# A minibinder interface on a Deinococcus IS110 family transposase

The target was an IS110 family transposase from Deinococcus, and the sequence used may represent one domain of it. The site comprised an exposed β-strand edge and the helices and loops around it.

Target sequence: MLTLGIDIGKRELYVCLQESLEGNRRIVAQRGPISNNAAGLRKLTDWVGKFTGHQPVQVVMEATNVYWENAAWHFHQLNWSVSVVNPAQVKYFARSVLRRGKTDAMDAEIIASFGSVMALRGCLKRLG

Starting minibinder, 63 residues: QAPFRFQIGNRFYQVDKDEFKEAAKKLGYNIDDDGDFSPPPSLRKIFKALVKEKKVKFLRDLQ

A model of the two together, with the target as the first chain:
Amino acid sequence: MLTLGIDIGKRELYVCLQESLEGNRRIVAQRGPISNNAAGLRKLTDWVGKFTGHQPVQVVMEATNVYWENAAWHFHQLNWSVSVVNPAQVKYFARSVLRRGKTDAMDAEIIASFGSVMALRGCLKRLG
Amino acid sequence: QAPFRFQIGNRFYQVDKDEFKEAAKKLGYNIDDDGDFSPPPSLRKIFKALVKEKKVKFLRDLQ
Repeated sequence: MLTLGIDIGKRELYVCLQESLEGNRRIVAQRGPISNNAAGLRKLTDWVGKFTGHQPVQVVMEATNVYWENAAWHFHQLNWSVSVVNPAQVKYFARSVLRRGKTDAMDAEIIASFGSVMALRGCLKRLG
Repeated sequence: QAPFRFQIGNRFYQVDKDEFKEAAKKLGYNIDDDGDFSPPPSLRKIFKALVKEKKVKFLRDLQ
């Protein structure tokens, strides 16, 4: 399972692509800054494609302010799984894994890890 | 159709794409063929309206 964590800023995105296999997680690739606009979102989509081939990707981002909205819609229209998560829950998750120091790259990694853990716990699996 | 989900508090909700578009129209938004909203939208308002109208699936949080 591939998870794309996106740290959404007003003008810039930072991303972390993680692979989760049988409970093991590894960073596949990271990128940032990327412009938080249509051109940047297209660039991000193309970049992710270099690593995923035809594998499905779940996209995870925090609902911080309004800056996540164009990204969320962009990936949803591409028929990618999109989860917009509560920043407070990501913060509590970060504390539970004893994260120290804070950079935009580390924030994207934490968001990707949170999404992977929620999927493993079944919180993001379909009901139906 | 790939899942479109959002979290409020500790709860996850899943949104149907057609229900999302209908709620956006009711709030006065238009979504063009390129996916751009007109006027620029508050997706948060759209999601909250969907929750209020009970047009979302509640996903259990497995804490």

All structures and outcomes here were computed predictions, not laboratory measurements.

In the starting model, the binder's first strand paired with the target backbone at V82 and V84. Binder phenylalanines gathered around target W73, the binder's second helix lay against target W68 and E69, and its C-terminal loop reached target R121. Each design carried two binder mutations and was compared with the template, meaning the best design up to that point.

## The C-terminal loop and the first two strands

Design 1 introduced Q14E in the second strand and L62F in the C-terminal loop. Q14 had only grazed target R126, while L62 had rested against target R121. With these mutations adopted, the target was predicted to be held far more tightly, and the design became the template. E14 made no lasting contact, whereas F62 settled against target Q89, F114 and M118. Binder Q7 also gained a hydrogen bond to target Q89, and binder R44 met target W68. An aromatic ring plausibly suited the largely nonpolar patch under F62, although neither mutation was tested alone.

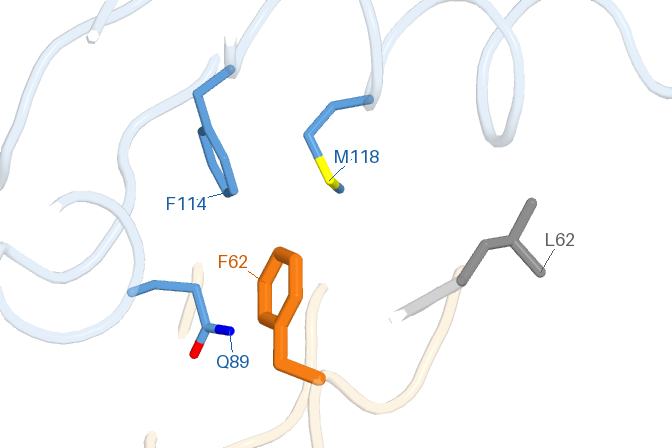
L62F with target Q89, F114 and M118, the old binder laid onto the new pose (old side chain gray, new side chain orange, target residues blue). These views use one predicted model apiece and draw its polar contacts as dashes; the text follows the consensus of the predictions, so the two can differ.

Design 2 combined F12L, in the second strand, with F62L. F12 had covered target S83, V85 and M118, and F62 had lain on target Q89, F114 and M118. For this variant, predicted binding deteriorated sharply. L12 only brushed target M118, and L62 did not reach target F114. Binder F6 picked up target W68 and V84, while binder F47 left W68. The smaller side chains probably covered the surface around target M118 less completely.

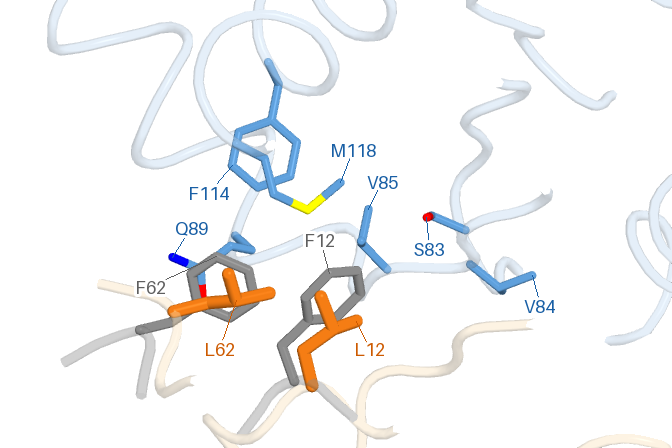
F62L and F12L with target S83, V84, V85, Q89, F114 and M118.

Design 3 paired Q7E with F62Y. Q7, in the first strand, had hydrogen-bonded to target Q89 and to the target backbone at V84 and N86, and F62 had occupied the adjacent patch. The computed verdict was a large loss. No reliable binding pose emerged, so contacts could not explain it. A new charge and a new hydroxyl near target Q89 may have been costly to shield from water.

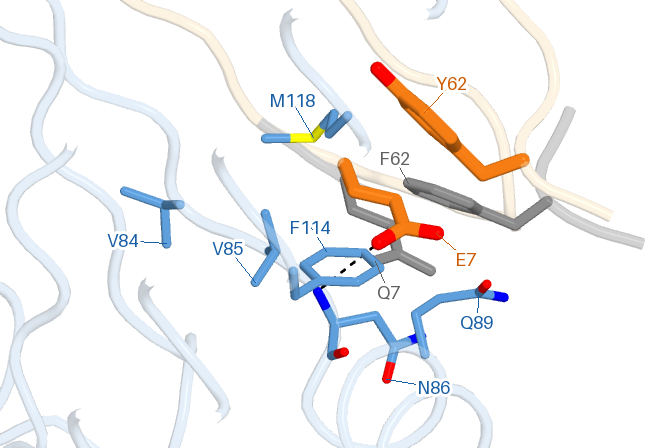
Q7E and F62Y with target V84, V85, N86, Q89, F114 and M118.

## The target helix bearing W68 and W73

Design 4 placed L43Y and F47L in the second helix. Both original residues had leaned on target W68, and L43 had also engaged target E69. The variant gave a large drop in predicted affinity and could not be placed on the target with confidence. Enlarging one side chain while shrinking its neighbor may have spoiled the fit around the tryptophan.

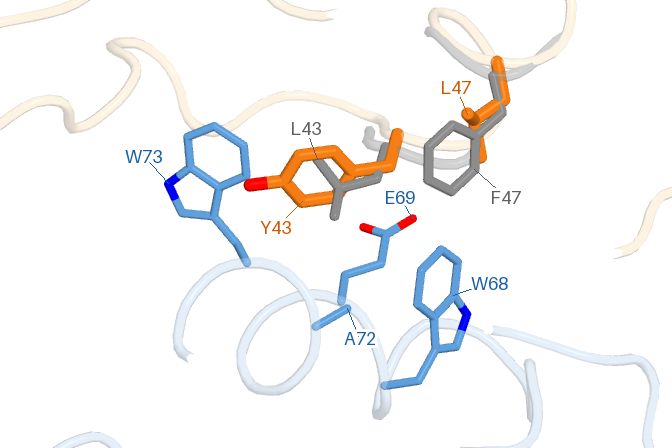
L43Y and F47L, laid onto the template's pose, with target W68, E69, A72 and W73.

Design 5 carried R44S in the second helix and L59P in the fifth strand. R44 had lain along target W68 and hydrogen-bonded to the backbone of target N65, while its own backbone bonded to target E69. L59 had made no persistent contact. With this pair, the modelled hold on the target was far weaker. S44 only skimmed target W68 and E69, and the pose shifted, separating binder F4 and I31 from target W73 and breaking the bond from binder Q7 to target Q89. Serine probably lacked arginine's reach, though proline could also have distorted its strand.

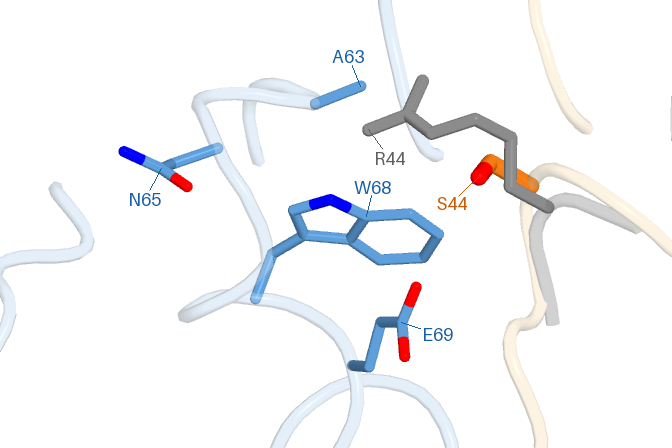
R44S with target A63, N65, W68 and E69.

Design 6 joined F37L, in the fourth strand, to F62L. F37 had contacted target W73, and F62 the patch around target F114. Binding was predicted to deteriorate greatly. L37 still met target W73, but L62 had only glancing contact with target R121, G122 and K125. Binder Q7 lost its bond to target Q89, and binder I31 left target W73. As in design 2, leucine seemed a poor substitute for the ring at position 62, though F37L may have contributed.

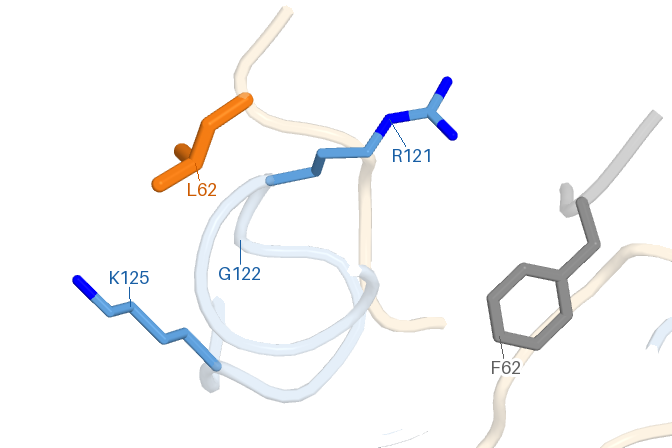
F62L with target R121, G122 and K125, the old binder laid onto the new pose.

Design 7 introduced F4W in the first strand and R60K in the fifth. F4 had nestled among target A72, W73, H76 and V82, and R60 had lain against the like-charged target R121. The prediction returned a large loss, with no dependable pose. Since R60K preserved the charge, one possible cause was that tryptophan did not fit the space between the target's helix and strand.

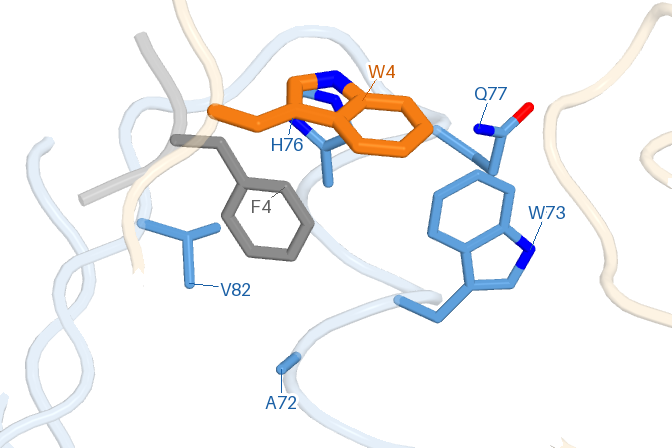
F4W, laid onto the template's pose, with target A72, W73, H76, Q77 and V82.

## The paired strands and their flanks

Design 8 combined P3W with F12L. P3, at the start of the first strand, had touched target S81 and paired with the backbone of target V82, while F12 had covered target S83, V85 and M118. The variant gave a gain in predicted affinity and became the template, with E14 and F62 retained. W3 kept the proline's contacts, reached target Q58, and hydrogen-bonded to target S83 and, through its backbone, to target S81. L12 again only brushed target M118, and binder F6 met target W68 and V84 as binder F47 withdrew. Binder A2 lost its bond to target N79. Tryptophan offers a broad ring and the backbone NH that proline lacks, which probably outweighed any cost at position 12.

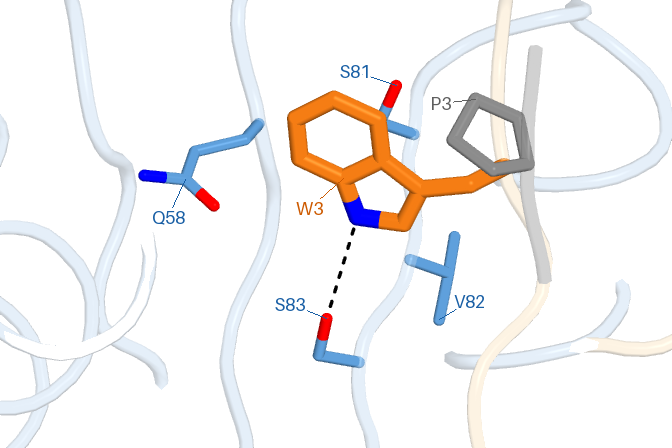
P3W with target Q58, S81, V82 and S83.

Design 9 carried F6Y and K54Y. F6, in the first strand, had sat against target W68 and V84, whereas K54 lay in a loop without steady contact. With both adopted, the target was expected to be held much more weakly. Y6 kept the same partners and Y54 found none, but binder R44 came away from target W68. These small changes did not fully explain the loss, although the hydroxyl of Y6 may have been unfavorable in a nonpolar space.

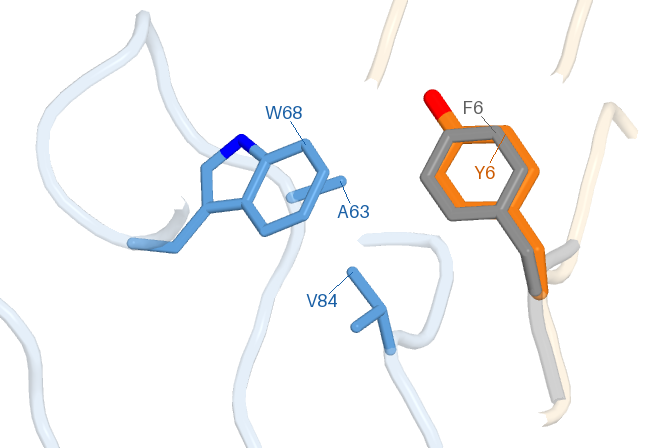
F6Y with target A63, W68 and V84.

Design 10 paired W3K with R44L. W3 had spanned target Q58 and S81 to S83, and R44 had contacted target W68 while hydrogen-bonding to the target backbone at A63 and N65. Modelled binding deteriorated markedly. K3 kept only backbone hydrogen bonds, L44 scarcely reached target W68 and E69, and the pose moved, taking binder F6 off target W68 and V84. Losing either the flat ring or arginine's hydrogen-bond donors could have loosened the interface.

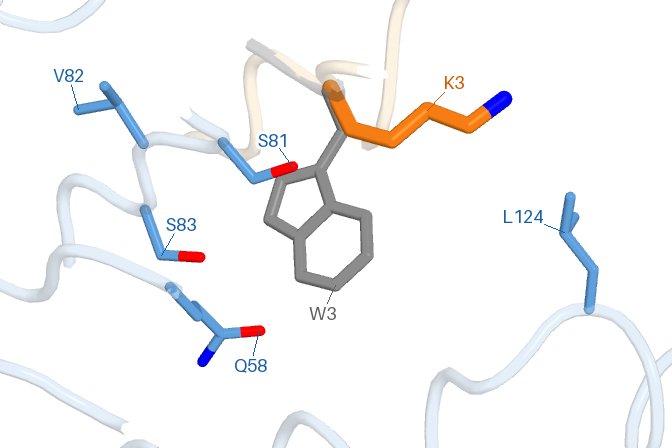
W3K with target Q58, S81, V82, S83 and L124.

Design 11 combined A2P with R44S. A2, just ahead of the first strand, had rested on target N79 and W80, and R44 had engaged target A63, N65 and W68. The predicted verdict was a heavy loss. In a shifted pose, P2 only grazed target G32, S44 had no stable partner, and binder F6 and I31 lost their contacts with the target tryptophans. The recurring shift suggested that R44 helped fix the binder's orientation.

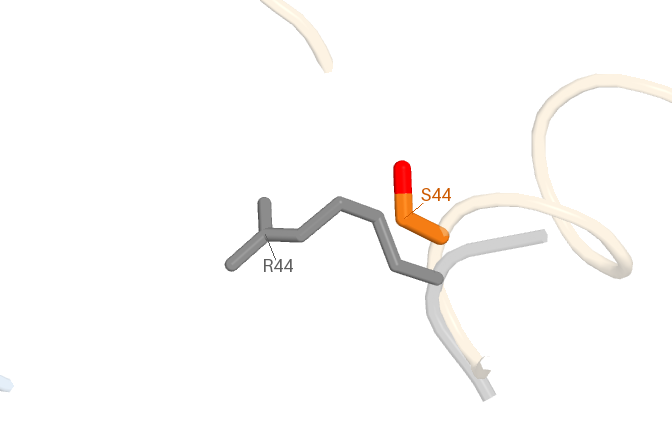
R44S, the old binder laid onto the new pose, with no target residue close enough to be drawn.

Design 12 introduced Q7E and F37M. Q7 had run along target V84 to N86 and bonded to target Q89, and F37 had touched target W73. Computed affinity fell steeply. E7 stayed on target V85 and N86, bonding to the latter, but lost both the backbone pairing with target V84 and the bond to target Q89. M37 still met target W73. Binder W3 traded its bond to target S83 for one to S81, while binder A2 and F6 left target W80 and W68, respectively. Glutamate's side chain cannot donate a hydrogen bond as glutamine's does, which may have mattered here and in design 3.

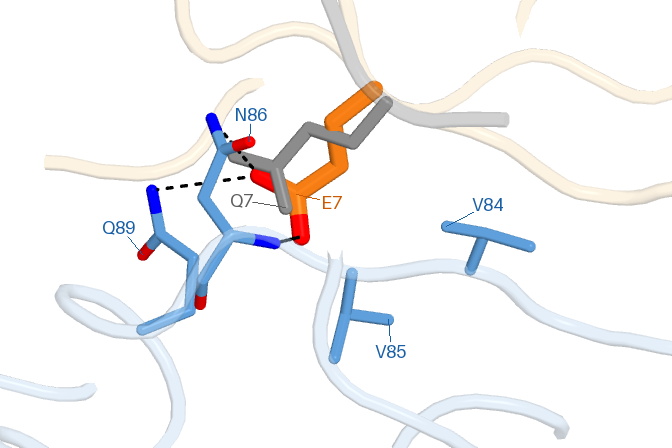
Q7E with target V84, V85, N86 and Q89.

Design 13 carried W3N and F37Y. W3 had covered target Q58 and S81 and bonded along the target strand, while F37 had lain on target W73. With these substitutions, the predicted grip was far weaker, and no trustworthy pose was found. Asparagine presumably could not replace tryptophan's broad surface, but the added hydroxyl at position 37 may also have interfered.

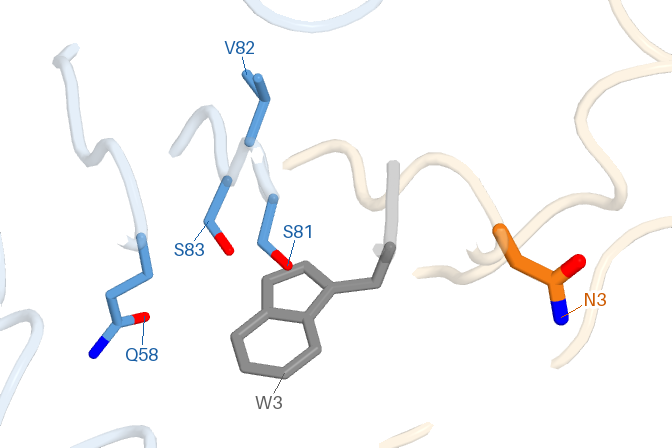
W3N, laid onto the template's pose, with target Q58, S81, V82 and S83.

Design 14 joined R5V to R44H. R5, midway along the first strand, had paired with the target backbone at V82 and V84 and lain over target S83. R44 had reached target A63, N65 and W68. Binding was expected to deteriorate severely, and the binder's position was left uncertain. Valine generally suits strands, so histidine's shorter reach was a plausible cause, though not an isolated one.

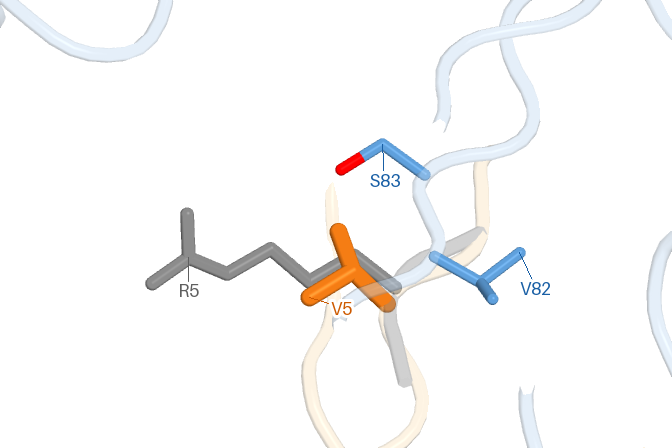
R5V, laid onto the template's pose, with target V82 and S83.

## The surfaces around target H76 and F114

Design 15 paired F4D with F62I. F4 had contacted target W73, H76 and V82, and F62 target Q89, F114 and M118. The modelled verdict was a large loss, without a well-defined complex. Aspartate would have put a charge in a mostly nonpolar recess, and isoleucine removed the ring at position 62, so either could have been responsible.

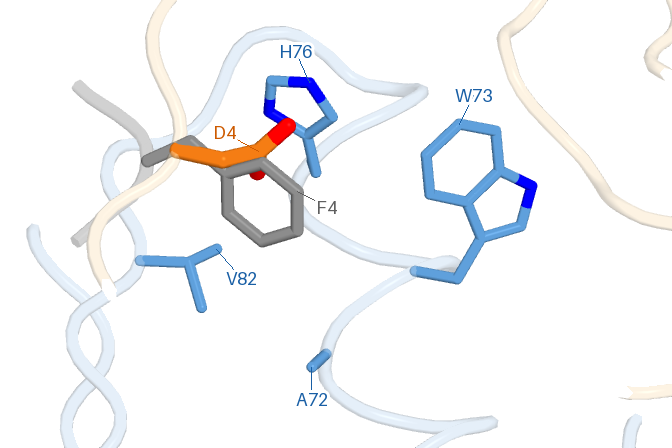
F4D, laid onto the template's pose, with target A72, W73, H76 and V82.

Design 16 combined K17L, in the first helix, with R44T. K17 had leaned on target H76 and hydrogen-bonded to target N79, and R44 had engaged target A63, N65 and W68. The variant showed much lower predicted affinity and no settled pose. Both replacements were probably too short or too nonpolar to reproduce the original hydrogen bonds.

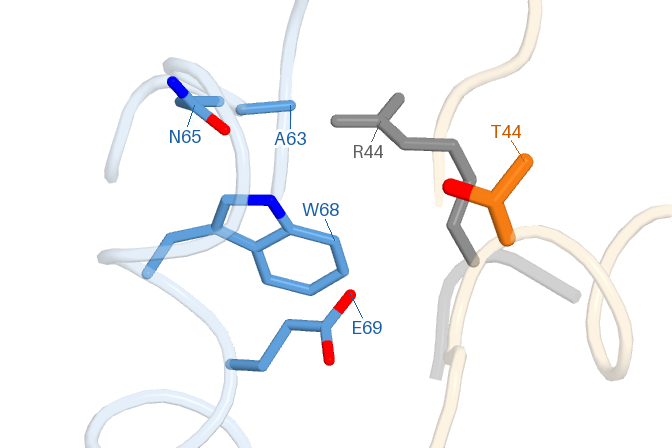
R44T, laid onto the template's pose, with target A63, N65, W68 and E69.

Design 17 introduced D34E and F62L. D34, in a loop, had made no sustained contact, and F62 had covered target Q89, F114 and M118. With this pair adopted, the target was predicted to be held far more loosely. E34 just reached target Q77, L62 retained only target Q89, and binder A2 and I31 left target W80 and W73, respectively. Because D34E was a conservative change at the periphery, loss of the aromatic ring was the likelier cause.

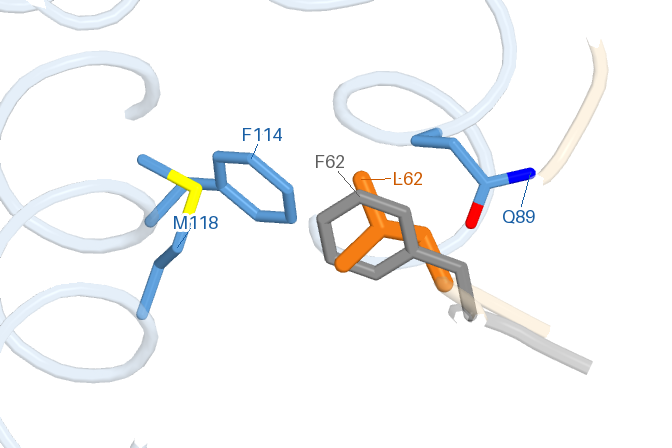
F62L with target Q89, F114 and M118.

## The interface as a whole

Design 8 was the best overall. It carried P3W, F12L, Q14E and L62F, had a confidently modelled interface, and was predicted to bind far better than the starting minibinder.

Final sequence: QAWFRFQIGNRLYEVDKDEFKEAAKKLGYNIDDDGDFSPPPSLRKIFKALVKEKKVKFLRDFQ

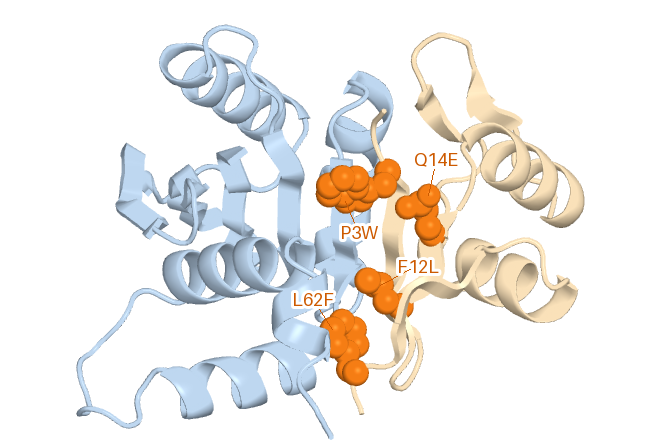
The whole final complex, with the target pale blue, the binder pale orange and the side chains that differ from the start as orange spheres.

The predictions favored a binder strand paired with the target backbone at V82 and V84. Along that strand they preferred tryptophan at position 3 over target Q58 and S81, phenylalanines at 4 and 6 against target W73 and W68, and a neutral glutamine at 7 bonding to target N86 and Q89. On one flank they favored arginine at 44, long enough to reach the target backbone at A63 and N65. On the other they favored phenylalanine at 62, against target Q89, F114 and M118. Nonpolar binder residues completed the interface, with F20, I31 and F37 around target W73 and L43 on target W68.

The predictions disfavored designs with a shorter residue at binder position 44, leucine, isoleucine or tyrosine at 62, lysine or asparagine at 3, tryptophan or aspartate at 4, tyrosine at 6, glutamate at 7, or any tested replacement of F37. The same held for L43Y combined with F47L. Because mutations always came in pairs, these preferences remained inferences, best supported at positions 44 and 62, where the pattern recurred alongside different partner mutations.